Biochemist: The target is a 3'-phosphate/5'-hydroxy nucleic acid ligase from Actinomycetes, possibly just one domain of it: METDSLPVRLPGARADTLMWARVEDVEQQALDQLRNISRLPWVHGLRVMPDVHLGKGATVGSVVAMRNAVSPAAVGVDIGCGMQAVRTSLTTADLPDDLHALRLAVEKAIPVGFSAHKSMPDVRRLGLNHGRFAGWDRFWERFGALHDDVQDRERKAKQQMGSLGGGNHFLELTSDDEGQVWLMLHSGSRNIGKEIAERHIYKAKGLDHNLGLPDRDLAVFLAGTAEMDAYLSDLYWAQEYAARNRAVMRTSVSNETLGKRSKGGLPAG

The starting binder is a nanobody, numbered sequentially along its chain: QVQLQESGGGLVQPGGSLRLSCAASGTLANIFLLGWYRQAPGKERELVASINDDGRTLYAESVEGRFTISRDNVKNTLYLQMNSLKPEDTAMYYCRDFTSKSWGQGTQVTVSS

Structure prediction before any mutation:
Amino acid sequence: METDSLPVRLPGARADTLMWARVEDVEQQALDQLRNISRLPWVHGLRVMPDVHLGKGATVGSVVAMRNAVSPAAVGVDIGCGMQAVRTSLTTADLPDDLHALRLAVEKAIPVGFSAHKSMPDVRRLGLNHGRFAGWDRFWERFGALHDDVQDRERKAKQQMGSLGGGNHFLELTSDDEGQVWLMLHSGSRNIGKEIAERHIYKAKGLDHNLGLPDRDLAVFLAGTAEMDAYLSDLYWAQEYAARNRAVMRTSVSNETLGKRSKGGLPAG
Amino acid sequence: QVQLQESGGGLVQPGGSLRLSCAASGTLANIFLLGWYRQAPGKERELVASINDDGRTLYAESVEGRFTISRDNVKNTLYLQMNSLKPEDTAMYYCRDFTSKSWGQGTQVTVSS
Repeated sequence: METDSLPVRLPGARADTLMWARVEDVEQQALDQLRNISRLPWVHGLRVMPDVHLGKGATVGSVVAMRNAVSPAAVGVDIGCGMQAVRTSLTTADLPDDLHALRLAVEKAIPVGFSAHKSMPDVRRLGLNHGRFAGWDRFWERFGALHDDVQDRERKAKQQMGSLGGGNHFLELTSDDEGQVWLMLHSGSRNIGKEIAERHIYKAKGLDHNLGLPDRDLAVFLAGTAEMDAYLSDLYWAQEYAARNRAVMRTSVSNETLGKRSKGGLPAG
Repeated sequence: QVQLQESGGGLVQPGGSLRLSCAASGTLANIFLLGWYRQAPGKERELVASINDDGRTLYAESVEGRFTISRDNVKNTLYLQMNSLKPEDTAMYYCRDFTSKSWGQGTQVTVSS
């Protein structure tokens, strides 16, 4: 029963379920949840991490391998959430002894929580109108193809571009052991990503292949259906929104806090 | 553009057995997920069982242990073996292809003494 005897197979599971936790150490309700998920026709495997416990829909600490199906609830409501580390041109020797003015500049540049900009930041002034993040007009034109019930959110989505939100999202300046200053950013797709996700979760729950599920929070779209294509199209748009959101925040912080306006890159030295 | 045709329904006494068949025809790309539904008079259509193309199944609680869904991917035919039938199983039974969203016309199962 030592750690080097892991992973173990979950007894009674139908799909291949490997656990990096001992079965006796996992609560019975979580084990039952894993077994139920393992029996679904589109589930082909489960991988279970040591922090496993009972979750809503999917078991916390599990990865569910599906074939020909996607669960919008398992993808989650913070579409495109991710973390970036950006090496700046600064070292700790470049920083002032009192960081108060720097903190204020960051706070001025980046709305947090429920706060947003009055209007979308000027992406040309930020240098974000070419390269990887070119095509802002095309990106916003695609908004009209999103789920019908989010169409009244375009202004809010534009106002939230370049904003952090709340929860576990953050933007920090940190230094490494060599005195190099890094910008650390953890953020997602703001309100529009949540609205998109929630509408598709609701739609999936109403599909007839999901009506017999023991937990409708694992409702899926099936490959080859119009509703799956619509979900994936909206999902990819929201993922691009999240990536653009991070780029705007990163560039705005550079321009306001590190001395020079630069075109979508590391601060000029 | 999948057409589905059920057969094998009929009158049977409680405790008896029936085997339903559903033949699929038309534009037959890979048919991933097939299922049986039933509808009793005055009730909504409910899922009975489903099966994917590699034999993984899901059953309604009311039929688990009594019904067996199976499929023949060569013949594109779906089956439902119904054992230990009860009066509550009386319904019109429908075949469903979940990807094309096709339904069959149904086959009546009546469980009565």

Structural biologist: Every structure and binding effect discussed here is computed, not measured.

Biochemist: The first round makes R56→T and L58→F in the binder's CDR2. What happens?

Structural biologist: The modelled interface deteriorates sharply against the starting design, which remains our reference. R56 hydrogen-bonds to target H44, and L58 rests on target P41. The variant has no reliable placement, so its contacts are unknown, and either change could be responsible.

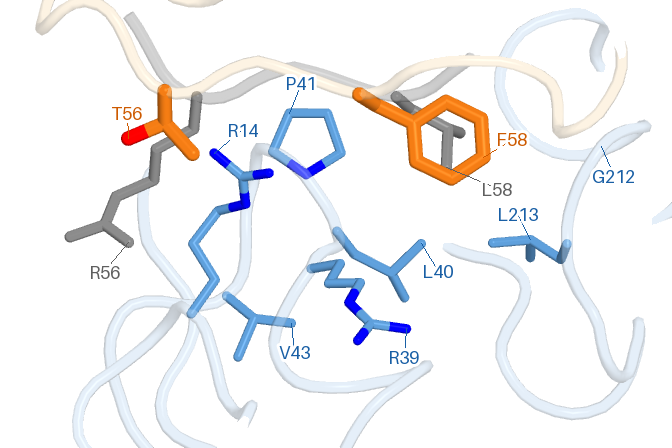
R56→T and L58→F near target R14, P41 and V43, with old side chains gray, new ones orange and target residues blue. The close-ups each come from a single predicted structure, whose polar contacts are dashed; the text goes by what most predictions agree on, which may be fewer bonds.

Biochemist: What about L58→Y together with K101→Y in CDR3?

Structural biologist: That pair comes out far behind in the prediction, with no dependable pose. Tyrosine is bulkier than the leucine against target P41, and it cannot reproduce K101's salt bridge to target E227. The two possible costs can't be separated.

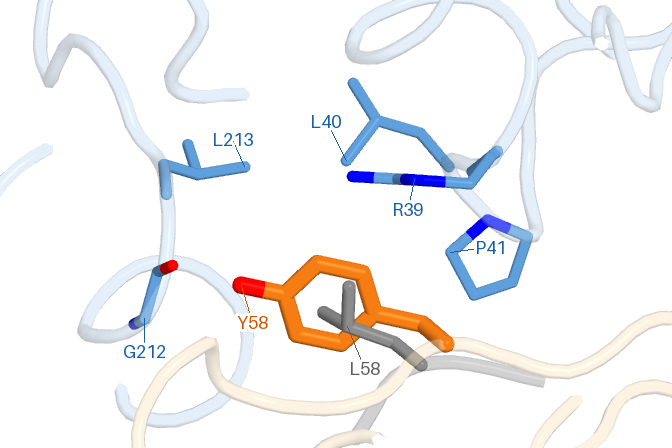
L58→Y beside target L40, P41 and L213.

Biochemist: And T99→P, also in CDR3?

Structural biologist: It is predicted to impair binding. T99 lies against target G224, whereas proline only grazes the neighbouring residues. Binder F32 and L33 pick up target A223 and L222, but F32 leaves target W42 and R67, and binder Y37 loses its packing on target D208. Proline's rigidity may alter how the loop sits. We keep threonine.

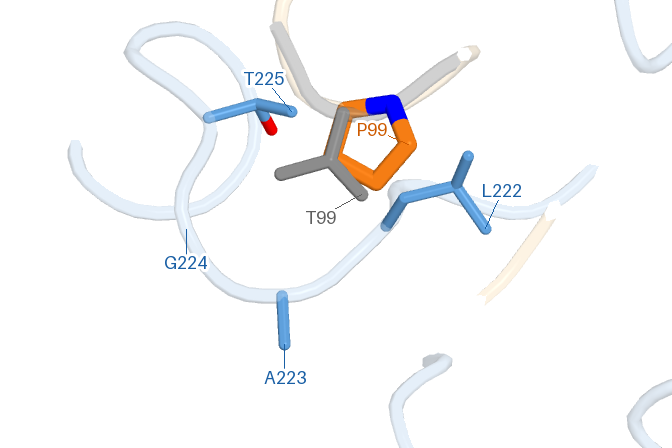
T99→P next to target residues L222 to T225.

Biochemist: How does L58→R do by itself?

Structural biologist: It is predicted to bind much more weakly, so leucine stays. The contact with target P41 gives way to an uncertain pose. A long, charged side chain is probably a poor partner for that nonpolar ring.

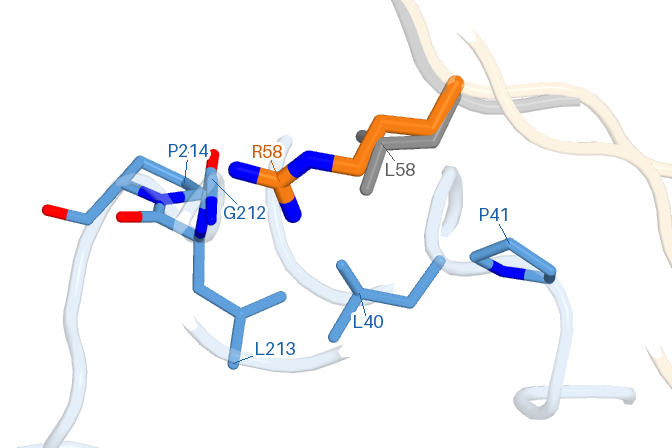
L58→R laid onto the reference pose, near target P41, L213 and P214.

Biochemist: Next come S50→L and D54→E, both in CDR2.

Structural biologist: The modelled interface improves, and this becomes the reference. Serine scarcely reaches target P41, while leucine packs against it. Glutamate keeps the salt bridge to target R67 and, being a carbon longer, also lies along that arginine. Binder L33 and F98 gain contact with target L222. Added packing plausibly explains the gain, though neither change can claim it alone.

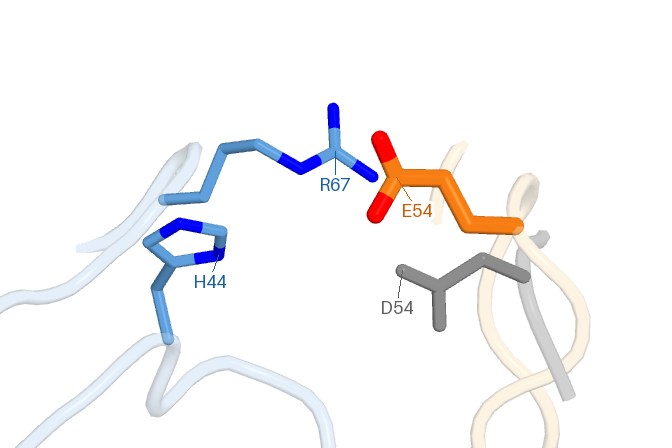
D54→E with target H44 and R67.

Biochemist: Suppose we make D53→Q and E54→D in that loop.

Structural biologist: The prediction comes out about level, and the reference stays. Both salt bridges to target R67 go: Q53 just brushes it, and D54 has no lasting partner. The binder shifts, losing R96's salt bridge to target D208, while framework L47 gains packing and a backbone hydrogen bond there. Those new contacts may offset the losses.

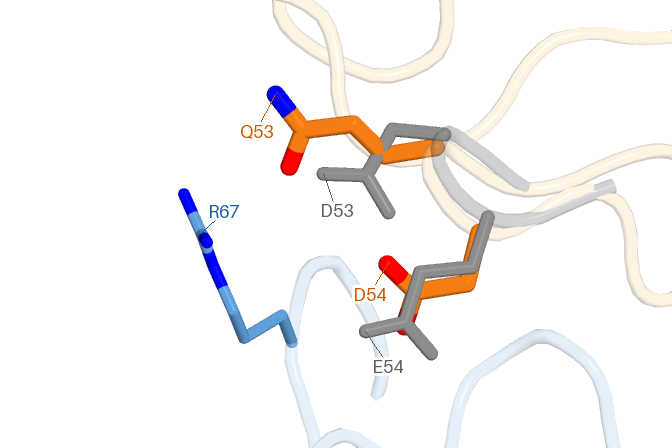
D53→Q and E54→D near target R67, with the old binder laid onto the new pose.

Biochemist: What does D53→G with F98→I give?

Structural biologist: A design predicted to bind far more weakly, which we drop. Glycine removes an acid paired with target R67, and isoleucine replaces a broad ring lying against target D208, H209 and L222. Either could matter, but the binder's position is too uncertain to tell.

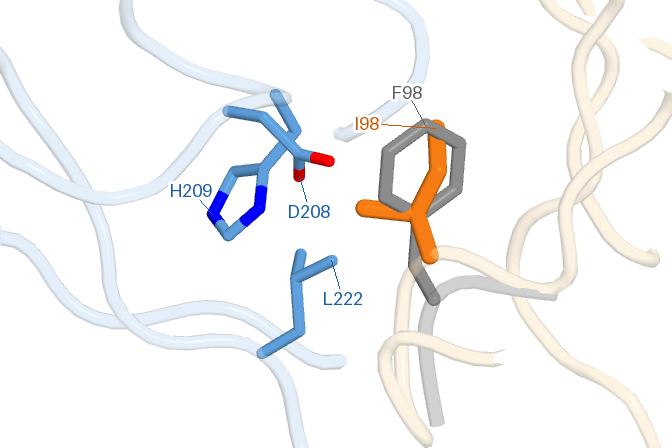
F98→I laid onto the reference pose, beside target D208, H209 and L222.

Biochemist: And L58→V?

Structural biologist: Predicted binding is essentially unchanged, so we stay with leucine. Valine still touches target P41. Binder R56 gains contact with target R14, while binder L50 loses P41 and L33 loses target L222. Set beside arginine and the pairs containing aromatics, this suggests that position 58 suits a compact aliphatic side chain.

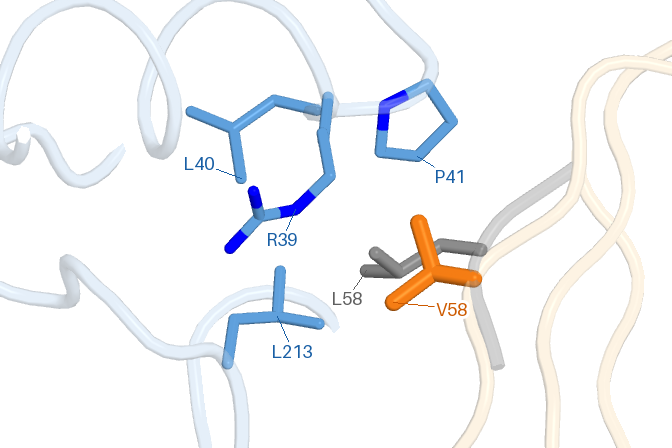
L58→V near target R39, L40, P41 and L213.

Biochemist: How about E54→L with R96→D in CDR3?

Structural biologist: The modelled interface deteriorates badly, leaving no trustworthy pose, and neither change is kept. Leucine cannot form E54's salt bridge to target R67. Aspartate puts a negative charge where R96 paired with target D208, so repulsion may add to the cost.

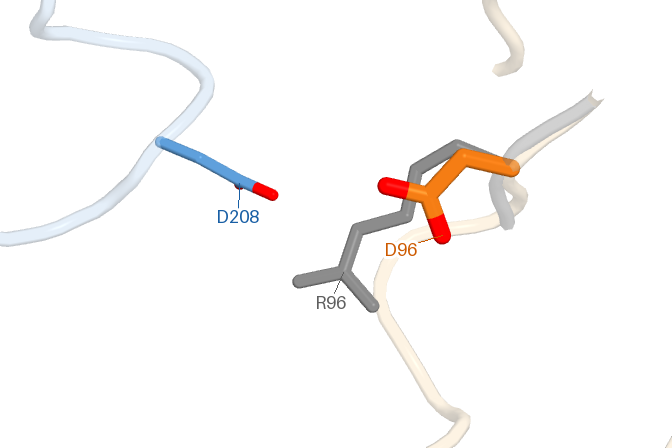
R96→D laid onto the reference pose, near target D208.

Biochemist: This round combines L33→Y in CDR1 with L50→F.

Structural biologist: It falls far behind the reference in the prediction. Both leucines sit against target P41, and L33 also meets target W42 and L222. Two aromatic rings might overcrowd that patch, but without a settled pose this is only an inference.

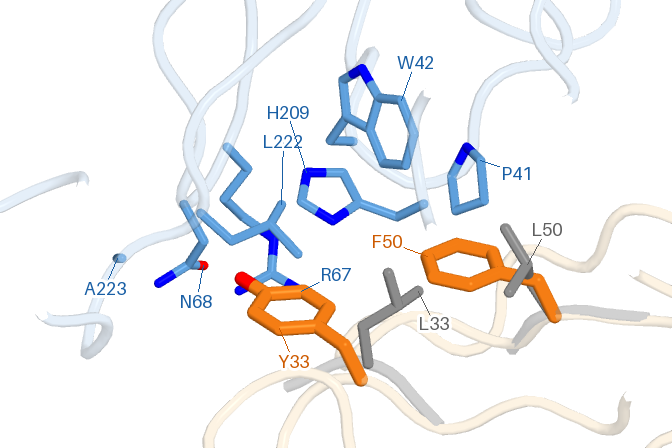
L33→Y and L50→F laid onto the reference pose, around target P41, W42 and L222.

Biochemist: What happens with F32→Y in CDR1 and R96→I?

Structural biologist: Together they are predicted to improve binding, and both enter the reference. Tyrosine keeps phenylalanine's packing on target R67, N68 and L222, loses W42, and adds a hydrogen bond to R67's backbone. I96 has no steady target contact, so its predecessor's salt bridge to target D208 appears dispensable here. Binder L33 moves from target P41 to H209, while binder N52 and R56 gain packing on P41. The new hydrogen bond may help, but it isn't tested separately.

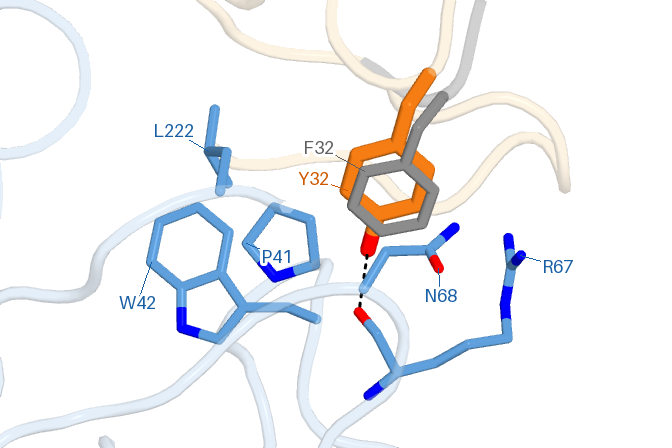
F32→Y among target W42, R67, N68 and L222.

Biochemist: Now E54→F with R56→K?

Structural biologist: These are predicted to impair binding severely, and the model finds no convincing placement. In the reference, E54 hydrogen-bonds to target H44 as well as pairing with R67, and phenylalanine can do neither. Lysine keeps the charge of R56, which leans on target P41, but lacks its flat guanidinium group.

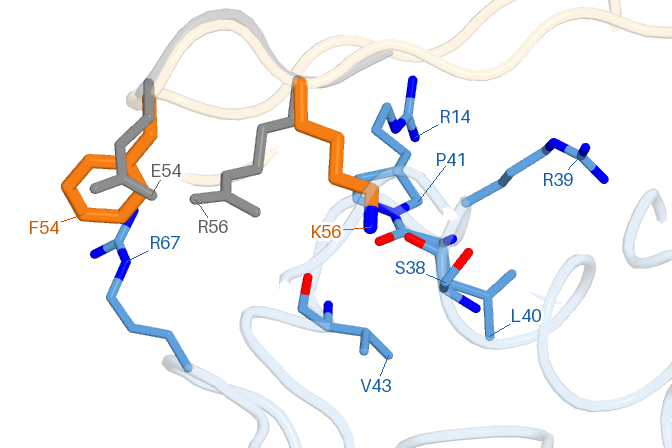
E54→F and R56→K laid onto the reference pose, near target R14, P41 and R67.

Biochemist: And E54→F alone?

Structural biologist: It also comes out far behind in the prediction, so glutamate stays. The ring still lies against target R67, but the salt bridge and the hydrogen bond to target H44 vanish, and binder Y32 loses its packing on R67. In this pose, nonpolar contact apparently cannot replace the acid's polar bonds.

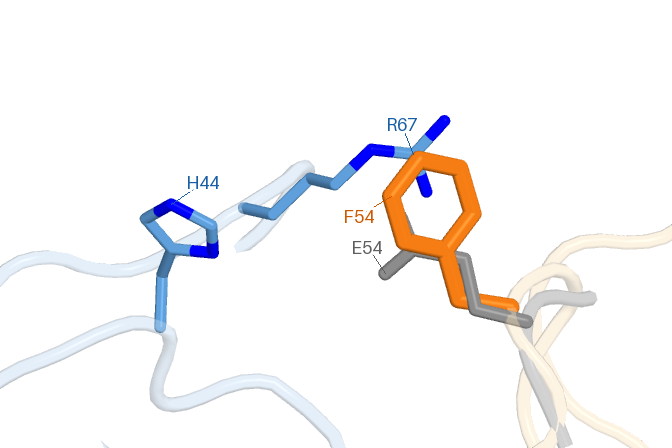
E54→F beside target H44 and R67.

Biochemist: What about T57→W in CDR2?

Structural biologist: That design is predicted to bind more tightly and becomes the reference. The binder's backbone hydrogen bond to target R14 survives, and the indole now packs against that arginine. Aromatic faces make good partners for arginine, so this added contact is the likely source of the gain.

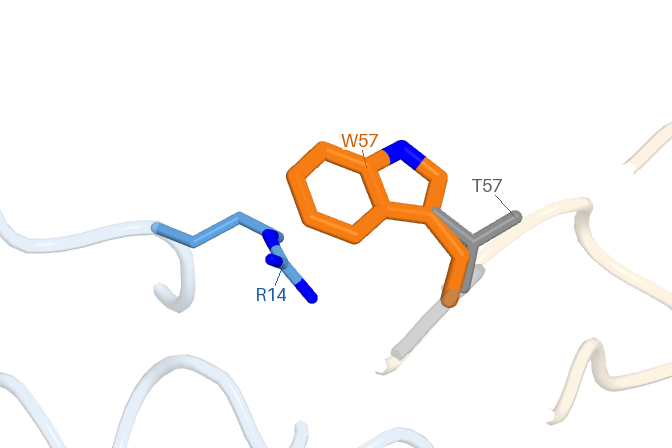
T57→W next to target R14.

Biochemist: How do R56→Q and T99→L fare?

Structural biologist: The modelled interface deteriorates greatly, and both are discarded. R56 lies against target P41 and H44, while glutamine keeps only P41. T99 by now only skims target A223 to T225; leucine reaches target L222, but binder L33 loses that contact. The new packing may simply displace the old, though the blame can't be divided.

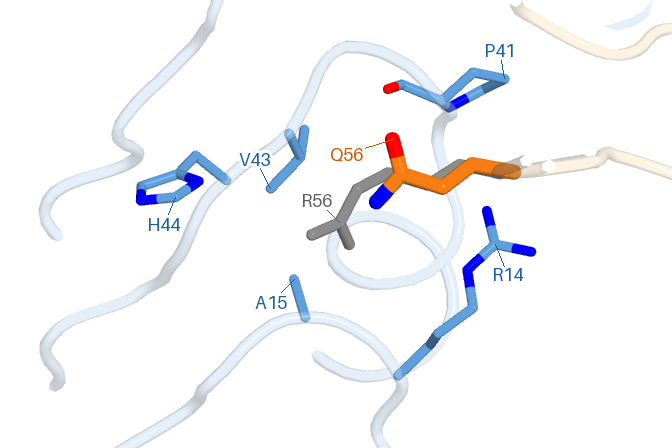
R56→Q near target R14, P41 and H44.

Biochemist: And L50→W with T99→S?

Structural biologist: The pair is predicted to bind much more weakly, so the reference holds. Tryptophan keeps leucine's contacts with target P41 and W42 and extends to G212 and L213, while serine, like threonine, hardly touches the target. However, binder D53 loses its salt bridge to target R67, Y32 its packing there, and L33 its packing on target W42. The large ring may wedge the loops away, though serine could contribute.

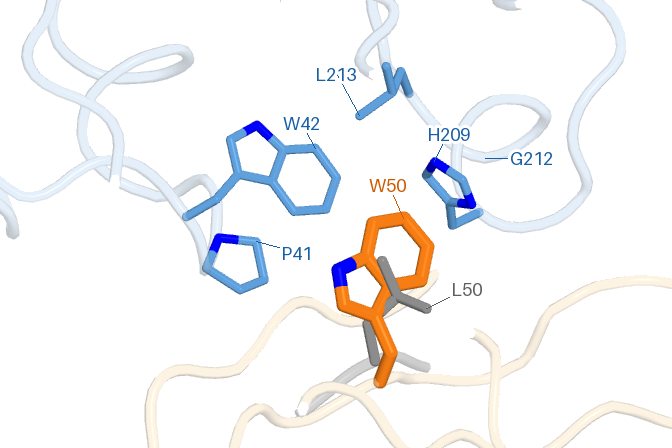
L50→W among target P41, W42, G212 and L213.

Biochemist: What does D53→Q do on its own?

Structural biologist: It lands far behind in the prediction, and aspartate stays. The salt bridge to target R67 disappears, and glutamine finds no stable partner. Binder Y32 and E54 also stop packing on R67, and L33 leaves target W42. D53 seems to steady its neighbours in this pose. The earlier tolerance of glutamine came in a different background, with E54→D and a shifted binder.

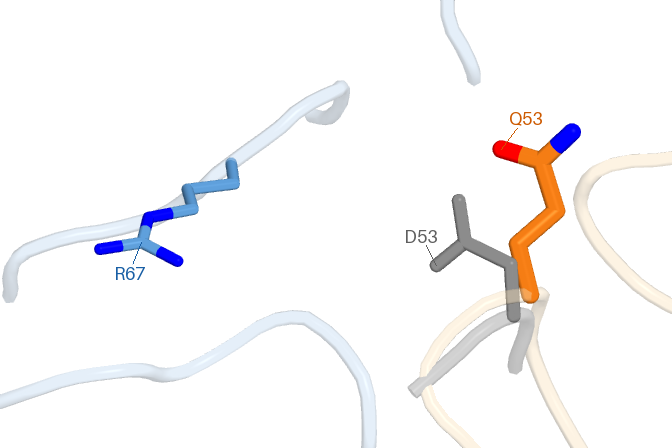
D53→Q near target R67.

Biochemist: Which design is best overall?

Structural biologist: The one carrying F32→Y, S50→L, D54→E, T57→W and R96→I. It comes out far ahead of the start in the prediction, with a confidently modelled interface.

Its sequence is: QVQLQESGGGLVQPGGSLRLSCAASGTLANIYLLGWYRQAPGKERELVALINDEGRWLYAESVEGRFTISRDNVKNTLYLQMNSLKPEDTAMYYCIDFTSKSWGQGTQVTVSS

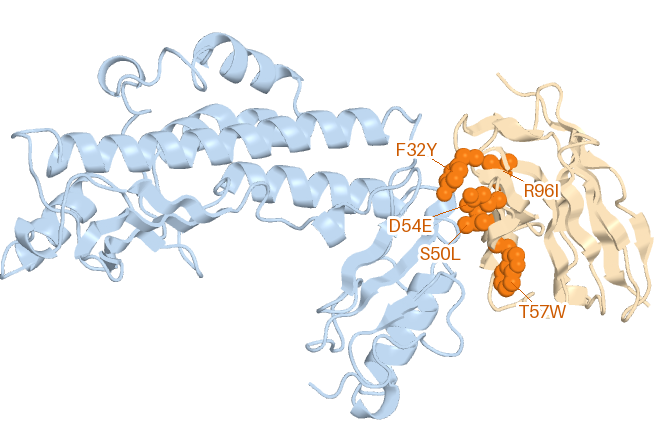
The whole final complex, with the target pale blue, the binder pale orange and side chains that differ from the start as orange spheres.

Biochemist: So what does this target want from a binder?

Structural biologist: The predictions favor acids at binder positions 53 and 54 facing target R67, with E54 also bonding to target H44 and Y32 to R67's backbone. Around target P41 and W42, they favor moderately sized aliphatic side chains: leucine at 33 and 50, and leucine or valine at 58. Binder N52 hydrogen-bonds to P41's backbone, R56 spans P41 and H44, and tryptophan at 57 suits target R14.

On the other side, target D208 is held by binder Y37, F98 and a salt bridge from framework R45, with no arginine needed at 96. Binder K101 pairs with target E227, although its contribution is never isolated.

The predictions argue against neutralizing either acid in this pose, against arginine at 58 and against proline at 99. Aromatics at 33, 50 or 58 and replacements for R56 or F98 also look unfavorable, though that evidence comes only from paired changes. Extra bulk is favored where it adds contact and leaves the network around target R67 intact.